The target is the transcription elongation factor GreA.

Target sequence: MVKQVVLTKEGLEKLENELEELKSVKRKEVAEKIKVALSFGDLSENSEYDEAKNEQAIIEARIADIEVLLKNVRVLDESELSSENVHIGSKVELRVVNPETGSSRVVNYRMVGSNEADPVNGCISDESAVGKAILDHGIGDKVTVEVPAGVMEYEILAISK

Starting binder: GKTVKELVRELYKLLKKFKEEGLIKKFEYNYFAYQKLKAKVKSKEELKKFIAFILFAIYFFFPYNKENFEKIKKEFAEFLQ

Every structure and outcome here comes from computation, and no affinity has been measured.

The starting binder is the first parent sequence. Its Tyr31 lies against the target's Asp118 and Pro119, hydrogen-bonding to Asp118 and the Val120 backbone. What does Y31I do?

Result: Predicted affinity falls. Ile31 only grazes the target's Arg62 and Ala117, probably because it lacks tyrosine's reach and hydroxyl.

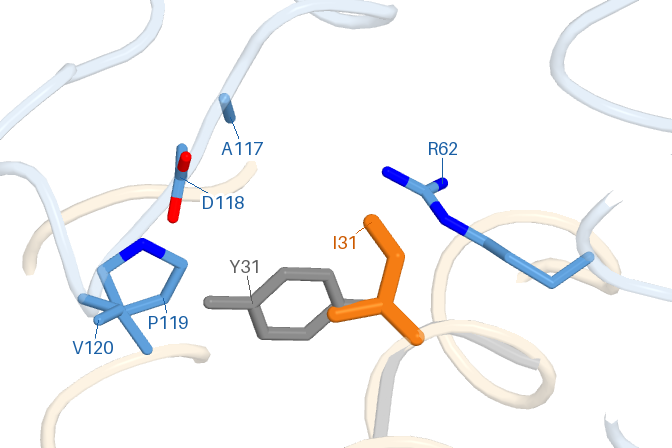
Y31I near target Asp118, Pro119 and Val120, with the old side chain gray, the new one orange and target residues blue. Dashes in these pictures mark polar contacts in a single prediction; the text goes by what most predictions agree on, which may be fewer bonds.

Pro63, in a binder loop, rests on the target's Ser114 and Glu127. How does P63T fare?

Result: The mutant is predicted to bind worse. Thr63 hydrogen-bonds to Glu127 but leaves Ser114. Proline's rigidity may help shape this loop.

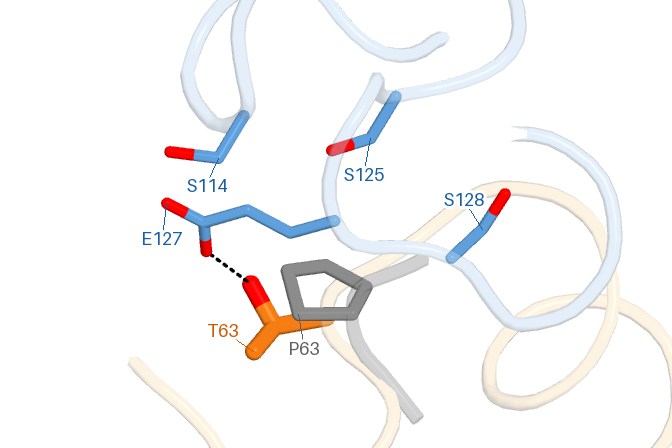
P63T beside target Ser114 and Glu127.

The binder's Asn30 touches target Ala61 and hydrogen-bonds to Asp65, while Tyr31 holds the Asp118 loop. What follows from N30K with Y31F?

Result: Predicted affinity falls sharply, and no reliable binding arrangement emerges. Losing the original hydrogen-bonding groups may be responsible, but the changes cannot be judged separately.

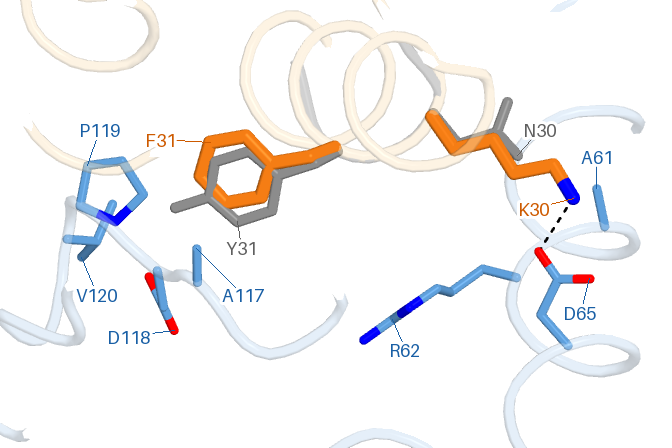
N30K and Y31F near target Asp65 and Asp118.

Binder Lys5 forms salt bridges with target Glu48 and Glu51, and binder Phe60 leans on target Val147. What about K5R with F60Y?

Result: Predicted affinity holds about steady, so the parent sequence stays. Arg5 keeps the salt bridges, as its positive charge allows. Tyr60 still meets Val147 and adds a hydrogen bond involving the backbone, to target Ser128.

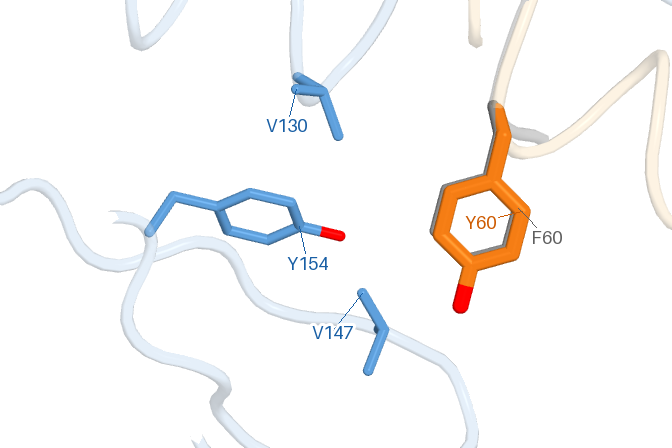
F60Y near target Val130, Val147 and Tyr154.

What if the binder's Phe60, against target Val147, is replaced on its own through F60T?

Result: This mutant is predicted to bind better and becomes the parent sequence. Thr60 merely brushes target Tyr109, Ile124 and Ser128, and binder Tyr59 loses its hydrogen bonds to the target backbone. The contacts do not explain the gain, though a small polar residue may fit more easily.

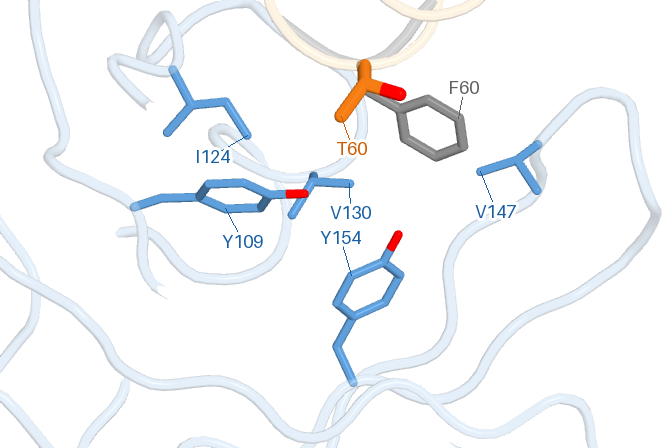
F60T near target Tyr109, Ile124 and Val147.

Binder Tyr31 still hydrogen-bonds to the target's acidic Asp118 and the Val120 backbone. How does Y31R compare?

Result: Predicted affinity falls steeply. Arg31 finds no lasting partner, and binder Lys5 loses its salt bridges. A complementary charge apparently cannot replace tyrosine's ring and hydroxyl.

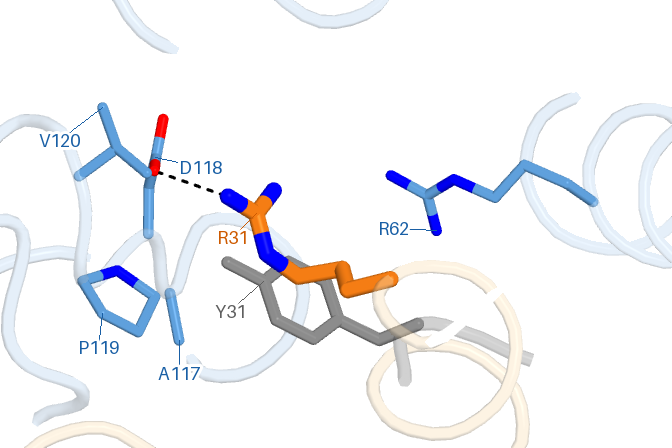
Y31R near target Asp118, Pro119 and Val120.

Glu75, in the binder's fourth helix, has no persistent contact with the target. What is the effect of E75K?

Result: Predicted binding is essentially unchanged, and the change is not kept. Lys75 also stays clear of the target, which probably makes the charge reversal unimportant.

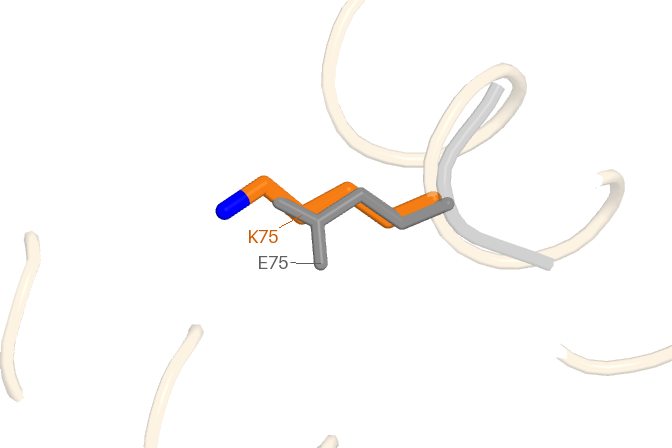
E75K, with no target residue close enough to draw.

The binder's Tyr34 lies across target Leu22, Ile58 and Arg62, and its Tyr59 meets target Val147 and Pro148. What do Y34V and Y59W do together?

Result: Predicted affinity hardly moves, and the parent sequence stands. The shorter Val34 retains only Arg62, while Trp59 preserves tyrosine's contacts. Binder Leu37 now reaches target Ile58, perhaps offsetting some lost packing.

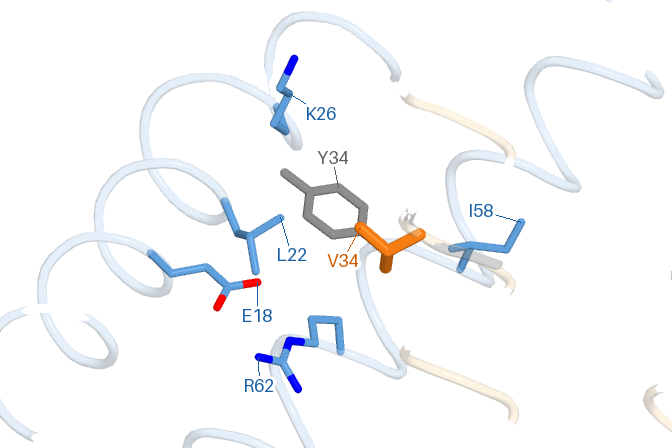
Y34V near target Leu22, Ile58 and Arg62.

Ala57, in the binder's third helix, sits against target Pro119. What happens with A57L?

Result: The mutant is predicted to bind far worse. Leu57 still touches Pro119, but binder Tyr31 loses its hydrogen bonds to target Asp118 and Val120. The extra bulk probably crowds this snug site.

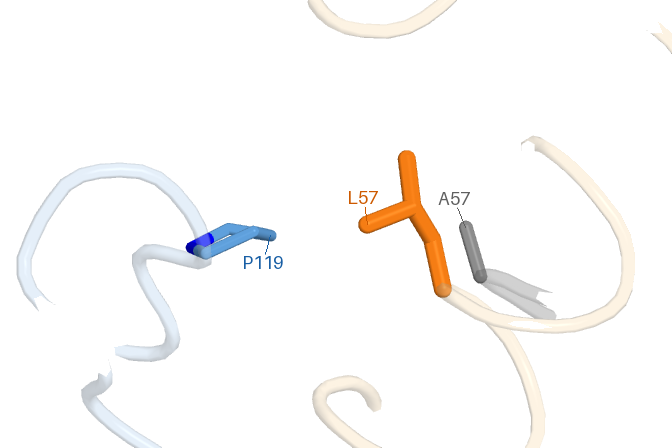
A57L beside target Pro119.

Binder Phe27 contacts target Asp65 and Asn115, and binder Phe53 covers target Pro119 and Val120. How do F27S and F53Y fare?

Result: Predicted affinity falls. Ser27 scarcely reaches Asp65, and Tyr53 keeps Pro119 but loses Val120. Thinner packing at either site could be the cause.

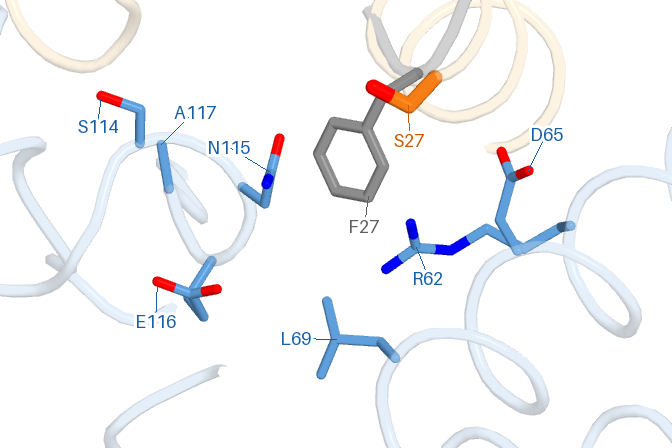
F27S near target Asp65 and Asn115.

The binder's Asn30 hydrogen-bonds to target Asp65, and its Leu37 nestles against target Glu55 and Ile59. What comes of N30Y with L37K?

Result: A large fall in predicted affinity follows. The binder shifts, neither new residue holds a contact, and its Lys26 ends up near the target's similarly charged Arg62. Bulk at position 30, charge at position 37, or both may disrupt the fit along this target helix.

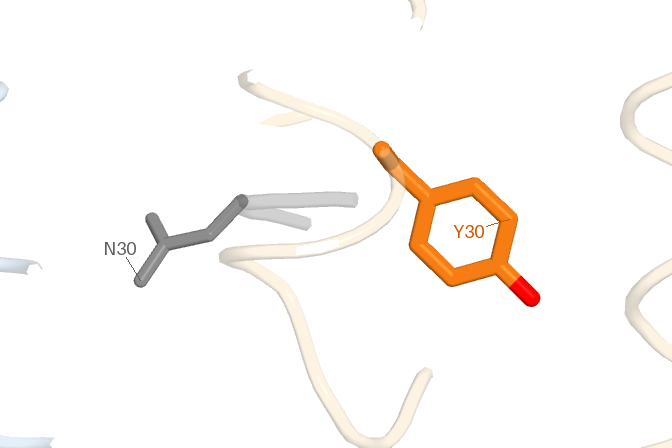
N30Y, with the old binder laid onto the new pose and no target residue close enough to draw.

Binder Phe27 touches target Asp65 and Asn115, while binder Phe69 rests on target Pro148. What do F27Y and F69Y bring?

Result: Predicted affinity rises, making this mutant the parent sequence. Tyr27 adds packing with target Glu116 and hydrogen bonds to Arg62 and the backbone of Asn115 and Ala117. Tyr69 stays on Pro148. The new bonds may help, but neither change is tested alone.

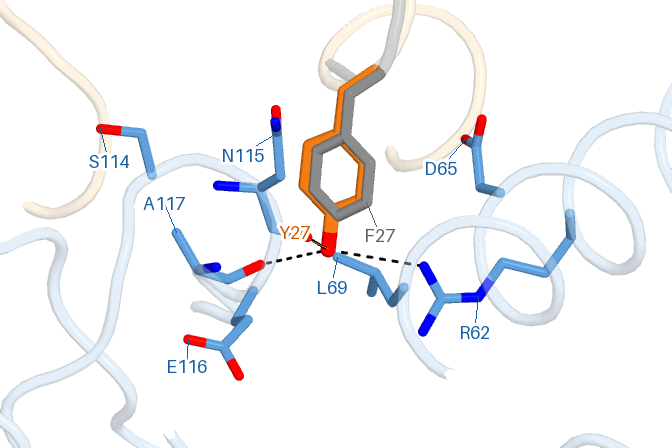
F27Y near target Arg62, Asp65, Asn115 and Ala117.

The binder's Tyr27 now links target Arg62 and Asp65 with the stretch from Asn115 to Ala117. What does Y27T do?

Result: The mutant is predicted to bind better and takes over as the parent sequence. Thr27 touches only Asp65, so the contacts leave the gain unexplained. Tyrosine's hydrogen bonds here are evidently dispensable.

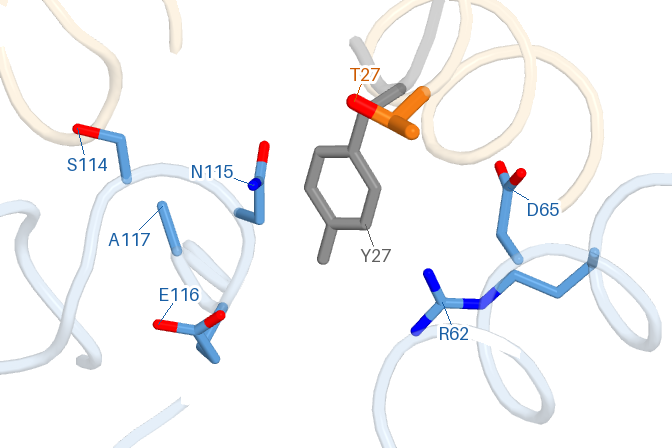
Y27T near target Arg62, Asp65 and Asn115.

Binder Leu37 meets target Glu55 and Ile59, and binder Tyr69 meets target Pro148. How does L37I with Y69V compare?

Result: Predicted affinity stays about level, and neither change is kept. Ile37 remains hydrophobic and trades Ile59 for Ile58, while Val69 falls short of the target. The contact between position 69 and Pro148 may contribute little.

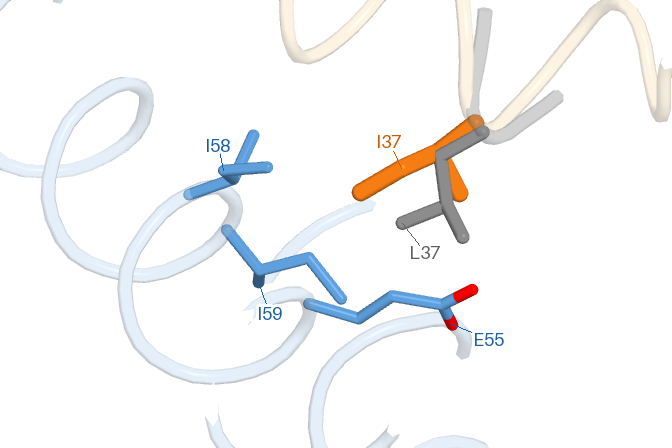
L37I near target Glu55, Ile58 and Ile59.

The binder's Thr27 touches target Asp65, and its Thr60 skims target Tyr109, Ile124 and Ser128. What follows from T27F with T60I?

Result: This mutant is predicted to bind much worse. Phe27 regains target Asn115, and Ile60 makes a hydrogen bond involving the backbone, to Ser128. These contacts do not account for the loss. Both changes replace a small polar residue with a larger nonpolar one, and either could be responsible.

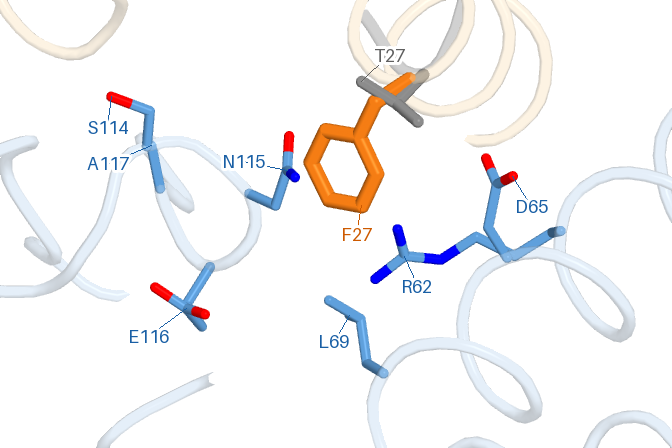
T27F near target Asp65 and Asn115.

The best design overall carries F27T, F60T and F69Y. It is predicted to bind far better than the starting binder, with a confidently modelled interface.

Final binder: GKTVKELVRELYKLLKKFKEEGLIKKTEYNYFAYQKLKAKVKSKEELKKFIAFILFAIYTFFPYNKENYEKIKKEFAEFLQ

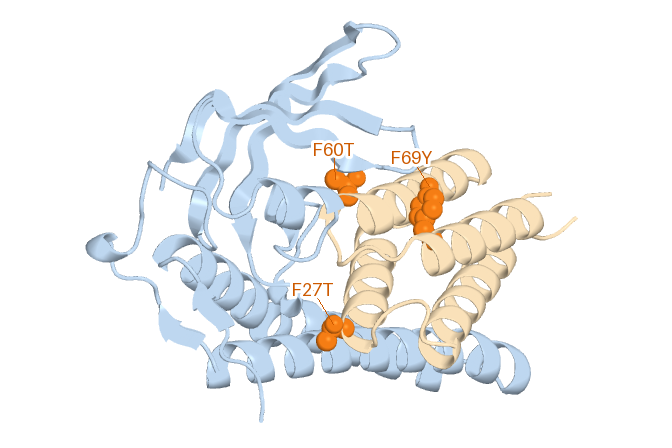
The final complex, with the target pale blue, the binder pale orange and side chains that differ from the start as orange spheres.

The predictions favor a binder that fits closely around the target's Pro119 loop. Binder Tyr31 supplies a ring and hydrogen bonds, Ala57 stays small, and Phe53, Phe61 and Phe62 provide aromatic packing. Phe61 also pairs its backbone with target Ser125, and proline is preferred to threonine at binder position 63.

Along the target helix bearing Ile58 and Asp65, the predictions favor keeping the binder's polar Asn30 and a hydrophobic residue at position 37. Threonine does best among the residues tried at binder positions 27 and 60, despite its sparse contacts. Positions 5, 34, 59, 69 and 75 appear more tolerant, although most of that evidence comes from paired changes.

The predictions argue against replacing Tyr31, adding bulk at position 57, combining tyrosine at 30 with lysine at 37, or combining phenylalanine at 27 with isoleucine at 60.